Minibinder design against a Flavobacteriaceae sulfotransferase family protein

A tryptophan, lying in a helical stretch with two leucines and a histidine, marked the site on this Flavobacteriaceae sulfotransferase family protein. The starting binder had 65 residues and three helices.

Target sequence, possibly a single domain: MIISHQYKLIFIHVHRTGGSSISNLLRDQFGKNNEEIDQHSNVCDLGVDYFKKLSGYYVFGFTRNPWDRLLSWYLLLHQNNPLELSKEQLRFENFIEKDLILKDRTNYFHYNALDYFSSQDGENVPFHIFKYEEIESSLKKVFDQFNLELHEIPVLNTTAVKDKRLFYTAKSQQLIAQKCKKDIDYFNYTF

Starting binder: SEELKKIFFETWEELYDEGKMSDGKTFEEVKEEIRERMEEKAEEAGDDSDEAVDKVLDELMNEIF

Backbone model:
């Protein structure tokens, strides 16, 4: 999480949404006057009381199509061991079904980007969540609002995204639809 | 180092296939399992700086989990 006290901005870095490139742009703008907490620290992890001390700050982050986001996570971990198509699809099914979120990270890694912006009790902070698929216009909007200079729009792909239809079965599509239902309904995502 | 990042992902894949990355693991348990095998592989490759391994391990663990 990146905090600028100068601009009263908080960036919450949702996993697998291109946030490393966004973080670098923000570091270049804020220089040494920013505060950084653990990379993916969020409202659920830190608690709402932490954010009450930062009342009036603009809290923002990005979401991504959950079928792209979760595939990106799978590919990050399995990119060096590709399998034949049917075996790859089964391994991806098992990856999603087994729920590899670590035992002590359930408040830190969420299937829904919306959960990075609320407490376990469901109390929200005021927030602005933008779509990864609209990153250029969204970053321009935020930077213009705060009189920040947007340099080049970053190239956000650290993992080559293949045609996701090659990795998905009907079962894995439905598993993600169930796990990521909040984001799918709120942001109107489709497969 | 790019070699140490490659060693990290190879190590994770091996541990995953062995069933050592299954449900109920904590961040520190996964990190220590990976560290032990990364240090062995880095020593075999002639890149055995514990500081370099720790840096790559911390970076990738925080990116992934």
């Amino acid at each position: 999480m990146i905090i600028s006290h100068q601009y009263k901005l908080i960036f919450i870095h949702v996993h697998r949404t291109g946030g490393s490139s966004i973080s670098n742009l923000l570091r270049d703008q804020f220089g040494k006057n920013n505060e950084e907490i653990d990379q993916h620290s969020n409202v659920c992890d830190l608690g709402v009381d932490y954010f009450k001390k930062l009342s009036g700050y603009y809290v923002f982050g990005f979401t991504r199509n959950p079928w792209d986001r979760l595939l990106s996570w799978y590919l990050l971990l399995h990119q060096n061991n590709p399998l034949e198509l049917s075996k790859e699809q089964l391994r991806f099914e098992n990856f999603i079904e087994k729920d590899l979120i670590l035992k002590d990270r359930t408040n830190y890694f969420h299937y829904n980007a919306l959960d990075y912006f609320s407490s376990q009790d469901g109390e929200n902070v005021p927030f602005h969540i933008f779509k990864y698929e609209e990153i250029e216009s969204s970053l321009k909007k935020v930077f213009d609002q705060f009189n920040l200079e947007l340099h080049e729009i970053p190239v956000l792909n650290t993992t080559a995204v293949k045609d996701k239809r090659l990795f998905y079965t009907a079962k894995s599509q439905q598993l993600i639809a169930q796990k990521c239902k909040k984001d799918i309904d709120y942001f109107n995502y489709t497969f | 180092s790019e070699e140490l990042k490659k060693i990290f992902f190879e190590t994770w894949e091996e541990l995953y296939d062995e069933g050592k990355m299954s449900d109920g693991k904590t961040f520190e348990e996964v990190k220590e399992e990976i560290r032990e095998r990364m240090e062995e592989k880095a020593e075999e490759a002639g890149d055995d700086s514990d500081e370099a391994v720790d840096k790559v391990l911390d970076e990738l663990m925080n990116e992934i989990f």

All structures and binding changes were computed, and none was confirmed by measurement. Each trial mutated the incumbent, the best design up to that point.

1. The binder was altered by tryptophan 12 to tyrosine, and its predicted grip stayed about the same. The smaller ring on helix 1 kept the target's Leu77 but lost His78, apparently at little cost. The mutation was not kept.

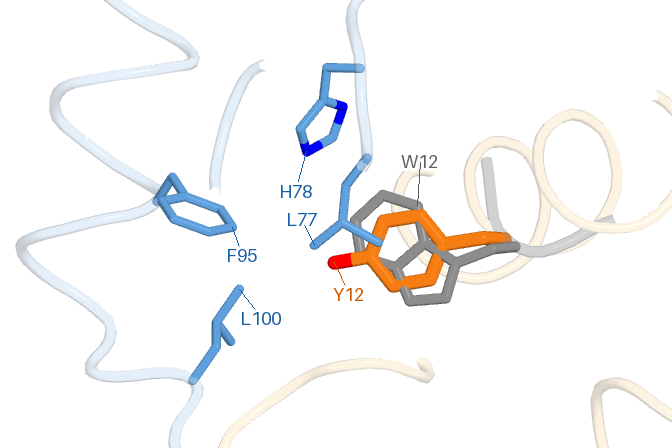
Tryptophan 12 to tyrosine near target Leu77 and His78, with the old side chain gray, the new orange and target residues blue. Each close-up shows one of several predicted models, with close polar atoms joined by dashes; the text goes by what most predictions agree on, which may be fewer bonds.

2. The variant with tyrosine 16 to arginine, aspartate 23 to asparagine, phenylalanine 27 to tyrosine and phenylalanine 65 to tryptophan was severely impaired in predicted binding. The original aromatics had covered the target's His78, Leu100, Leu102 and Arg105. The variant could not be placed reliably, leaving the cause unresolved.

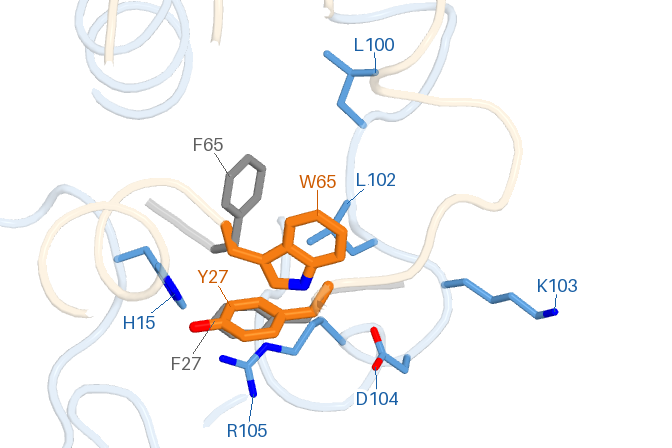
Phenylalanine 65 to tryptophan and phenylalanine 27 to tyrosine, overlaid on the earlier pose near target Leu102 and Arg105.

3. After tyrosine 16 to asparagine, aspartate 23 to phenylalanine, lysine 25 to glutamate and glutamate 63 to alanine, modelled binding fell steeply. No dependable pose emerged. Losing the ring against target His78 and Leu100, or the salt bridge to target Arg16, may have contributed.

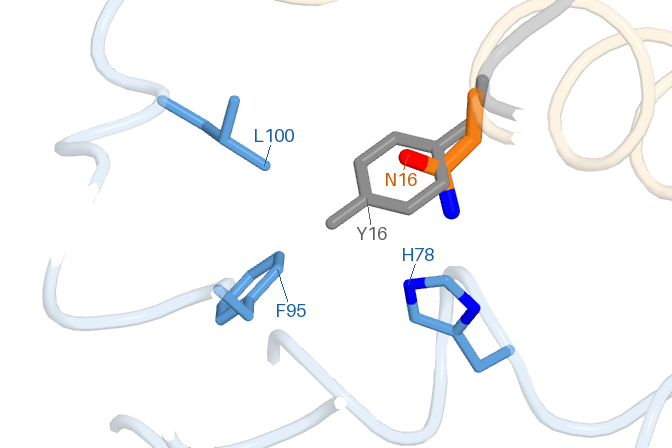
Tyrosine 16 to asparagine, overlaid on the earlier pose near target His78, Phe95 and Leu100.

4. Introduced alone, phenylalanine 27 to arginine was a major setback for predicted binding. This helix 2 position still touched the target's Leu102 and Arg105 and kept its backbone hydrogen bond to Asp104. However, it now put positive charge beside Arg105, probably causing repulsion where a neutral ring had fitted.

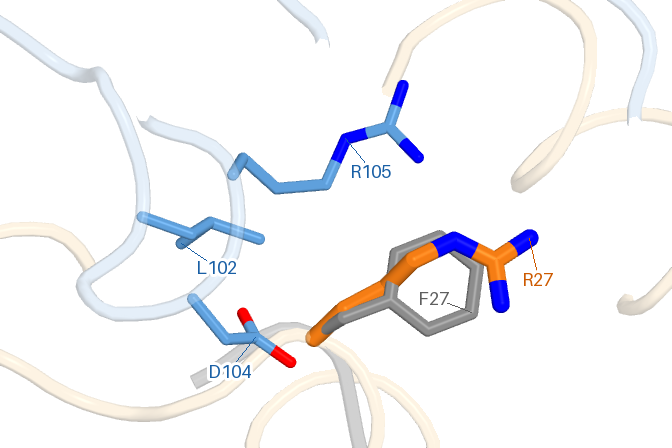
Phenylalanine 27 to arginine beside target Leu102, Asp104 and Arg105.

5. With glutamate 13 to aspartate, lysine 25 to glutamate, valine 30 to threonine and lysine 55 to glutamate, the modelled complex was much weaker. The shorter acid at 13 lost hydrogen bonds to target His78 and Asn81 and the salt bridge to Arg91. The more polar Thr30 only grazed target Leu102. Either loss could have mattered.

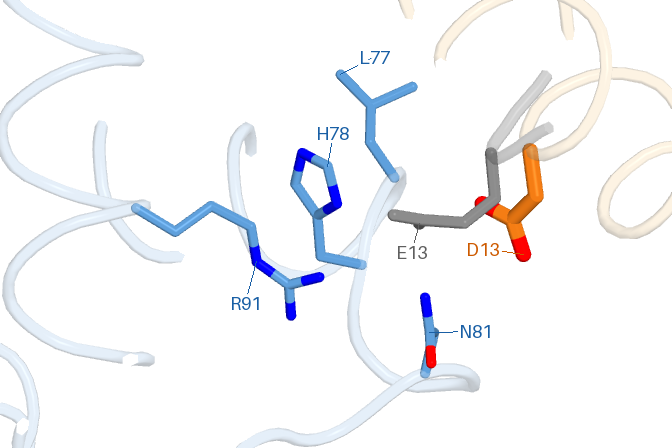
Glutamate 13 to aspartate near target His78, Asn81 and Arg91.

6. Relative to the incumbent, phenylalanine 27 to lysine, valine 30 to isoleucine, asparagine 62 to aspartate and glutamate 63 to leucine probably bound far worse, by prediction. Positions 27 and 30 both let go of target Leu102, and the backbone bond from binder Lys25 to target Lys103 disappeared. Leu63 traded the salt bridge with target Arg16 for contact with Leu76.

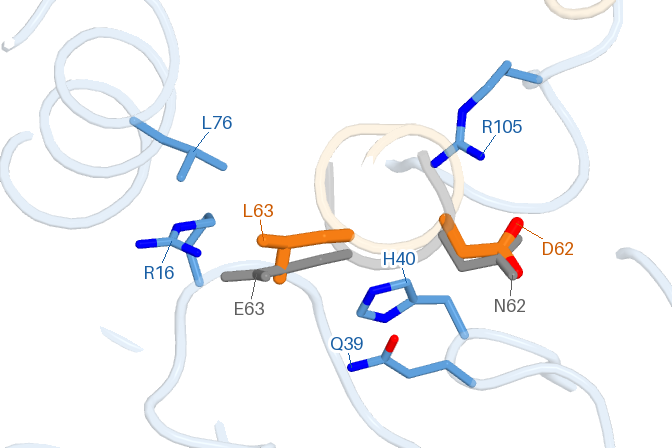
Glutamate 63 to leucine and asparagine 62 to aspartate near target Arg16, His40 and Leu76.

7. The binder received glutamate 13 to phenylalanine, phenylalanine 27 to glutamate, glutamate 63 to tryptophan and phenylalanine 65 to leucine, and its computed grip loosened greatly. Two interface acids had become bulky rings, and both phenylalanines against target Leu102 were gone. Without a trustworthy pose, these effects could not be separated.

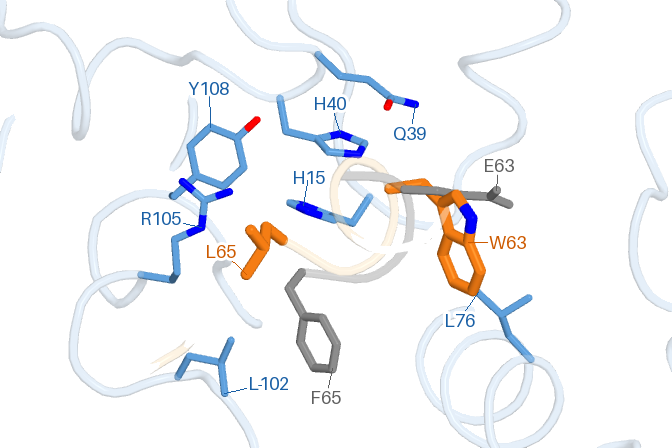
Glutamate 63 to tryptophan and phenylalanine 65 to leucine, overlaid on the earlier pose near target His40, Leu76 and Leu102.

8. The variant with tryptophan 12 to phenylalanine, aspartate 17 to glutamate, lysine 25 to glutamate and glutamate 63 to aspartate was impaired in predicted binding. Phe12 lost target His78, and the shorter Asp63 lost the bridge to target Arg16, though neither was shown to be responsible. The starting design remained the incumbent.

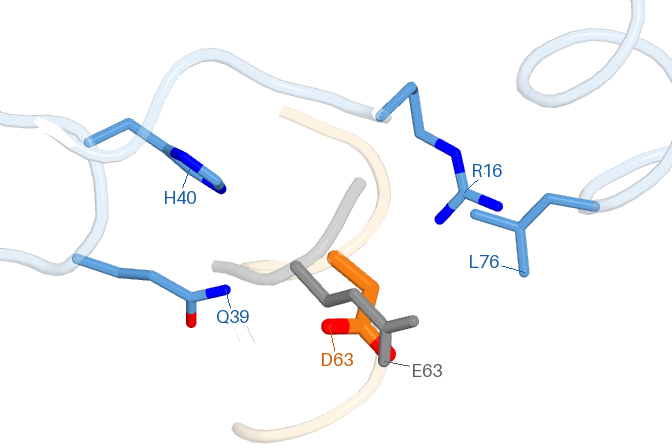
Glutamate 63 to aspartate near target Arg16, Gln39, His40 and Leu76.

9. After glutamate 13 to serine, modelled binding moved upward. Serine gave up the salt bridge to target Arg91 but still hydrogen-bonded to His78 and Asn81. The binder's Lys6 and Glu10 gained contact with target Asn80, and its Phe9 with Gln79, suggesting that the small side chain let helix 1 settle closer. This variant became the incumbent.

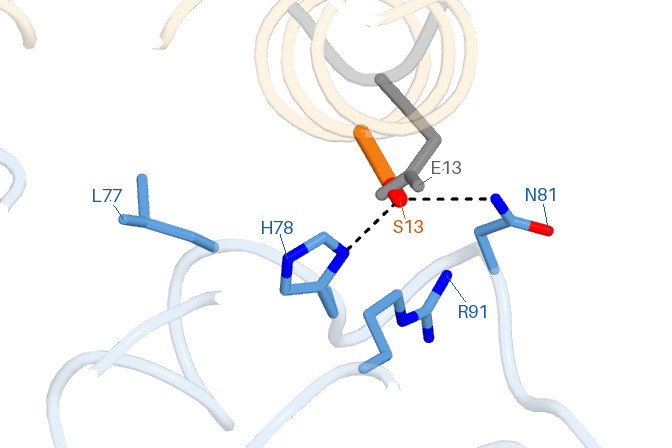
Glutamate 13 to serine near target His78, Asn81 and Arg91.

10. Together, serine 13 to glutamate, aspartate 17 to glutamate, lysine 25 to asparagine and isoleucine 64 to phenylalanine were a setback for predicted binding. Glu13 recovered the bridge to target Arg91, but position 17 lost its own, along with a hydrogen bond to target Asn81. Phe64 additionally reached target Arg16, evidently without offsetting the losses.

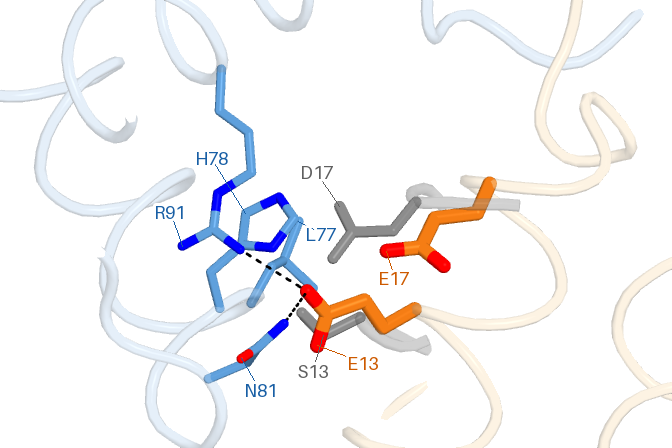
Serine 13 to glutamate and aspartate 17 to glutamate near target Asn81 and Arg91.

11. When phenylalanine 9 to tyrosine was introduced, the computed complex was about as tight as before. Either ring rested against target Leu76 and Gln79, and the hydroxyl found no new partner. The incumbent stood.

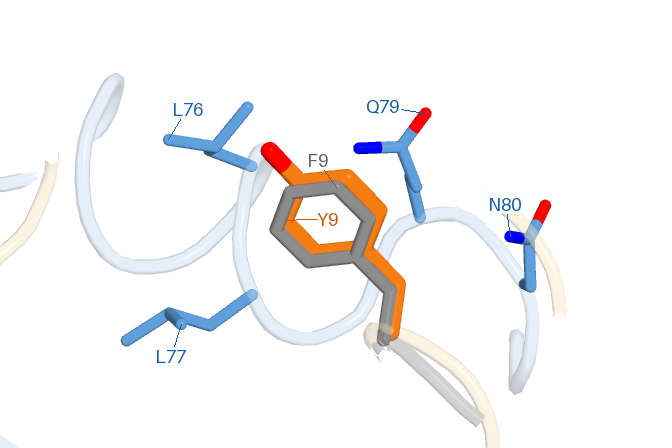
Phenylalanine 9 to tyrosine near target Leu76 and Gln79.

12. Compared with the incumbent, aspartate 23 to alanine was predicted to bind about the same. This loop aspartate had no persistent partner. Alanine gained a backbone hydrogen bond to target Lys103, while binder Ile64 lost target Trp73. The mutation was set aside.

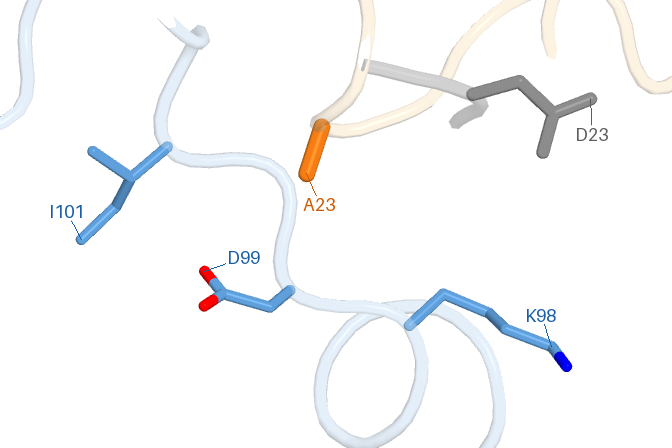
Aspartate 23 to alanine, with the old binder overlaid on the new pose, near target Lys98, Asp99 and Ile101.

13. The binder was altered by serine 13 to aspartate, and its predicted grip loosened sharply. The hydrogen bonds to target His78 and Asn81 vanished, as did helix 1's contacts with Gln79 and Asn80. Since glutamate had been tolerated, charge alone seemed an unlikely explanation; aspartate's short reach probably positioned its carboxylate poorly.

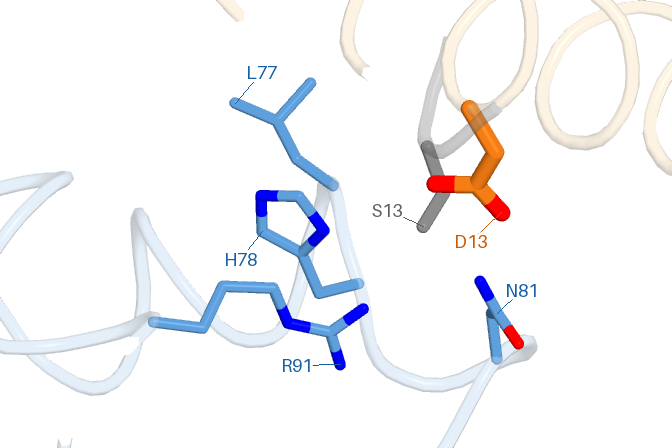
Serine 13 to aspartate near target His78, Asn81 and Arg91.

14. In predicted binding, the aspartate 17 to histidine variant was heavily impaired, and its placement was uncertain. The helix 1 aspartate had hydrogen-bonded to target Asn81 and paired with Arg91. A bulkier, largely neutral ring presumably could not replace that acid.

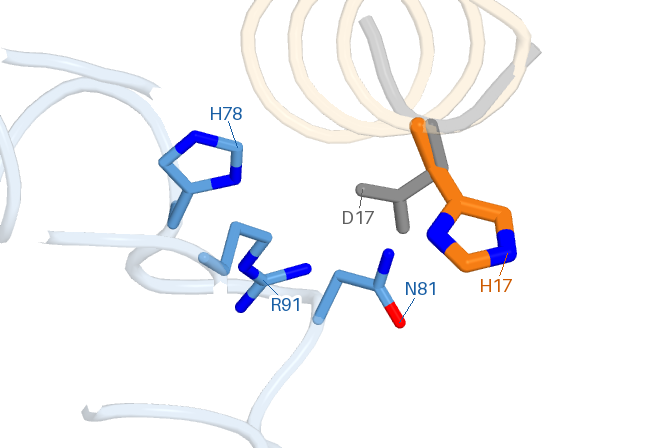
Aspartate 17 to histidine, overlaid on the earlier pose near target Asn81 and Arg91.

15. After phenylalanine 9 to tyrosine, tryptophan 12 to tyrosine, glutamate 63 to aspartate and isoleucine 64 to valine, modelled binding rose. On helix 3, Asp63 gained a hydrogen bond to target Gln39, and Val64 a backbone bond to target Trp73 while retaining Leu76 and Leu77. Binder Ser13 also reached target Arg91. Each tyrosine had been neutral alone and Asp63 had appeared in a losing variant, so credit stayed with the combination, which became the incumbent.

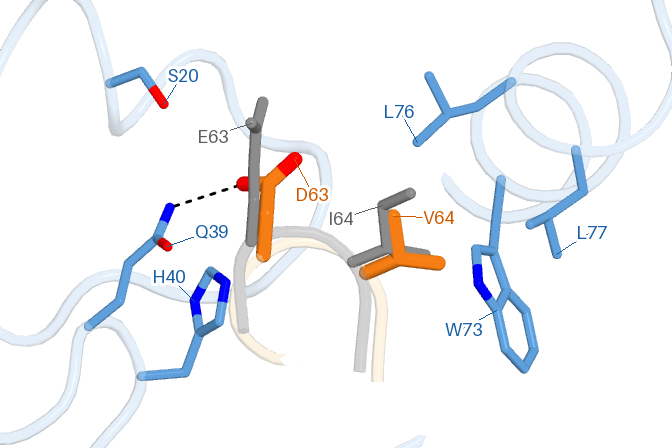
Isoleucine 64 to valine and glutamate 63 to aspartate near target Gln39, Trp73, Leu76 and Leu77.

16. Together, tyrosine 9 to phenylalanine, glutamate 14 to proline, tyrosine 16 to glutamine and valine 30 to tyrosine were a large setback for predicted binding. Gln16 kept target His78 and Leu100 but lost the tyrosine's contacts with Arg91, Asn94 and Phe95. Tyr30 left target Leu102, and proline may have distorted helix 1. No mutation was isolated as the cause.

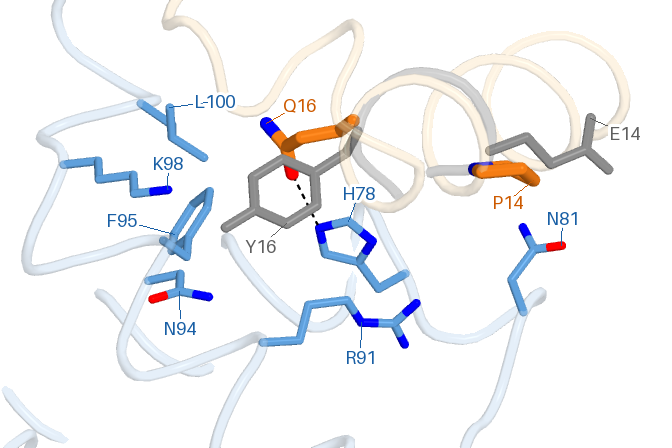
Tyrosine 16 to glutamine and glutamate 14 to proline near target His78, Asn81, Asn94 and Phe95.

The best design came from trial 15 and carried Tyr9, Tyr12, Ser13, Asp63 and Val64. It was predicted to bind far better than the start, with a confidently modelled interface.

Final binder: SEELKKIFYETYSELYDEGKMSDGKTFEEVKEEIRERMEEKAEEAGDDSDEAVDKVLDELMNDVF

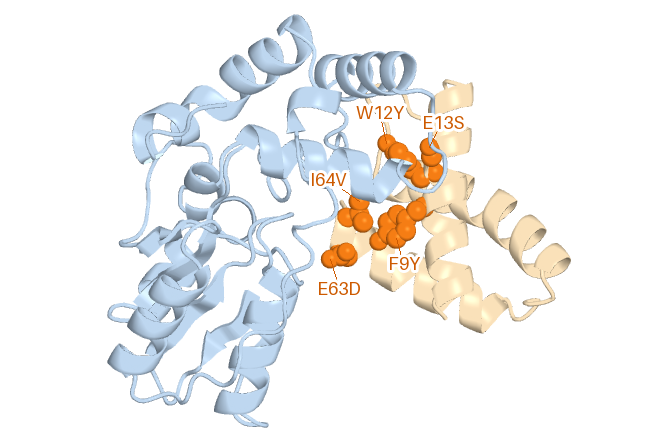
The final complex, with the target pale blue, the binder pale orange and side chains differing from the start as orange spheres.

The predictions favored aromatic rings at binder positions 9 and 12 over target Leu76, Leu77 and His78. They also favored a small hydroxyl at 13 and aspartate at 17, both facing target Asn81 and Arg91, and neutral Phe27 against target Leu102 and Arg105. Evidence from combined mutations alone supported binder Tyr16 near target Asn94 and Phe95, Val30 and Phe65 on target Leu102, and Asp63 and Val64 beside target Gln39 and Trp73. The clearest choices to avoid, by prediction, were aspartate at binder position 13, histidine at 17 and positive charge at 27.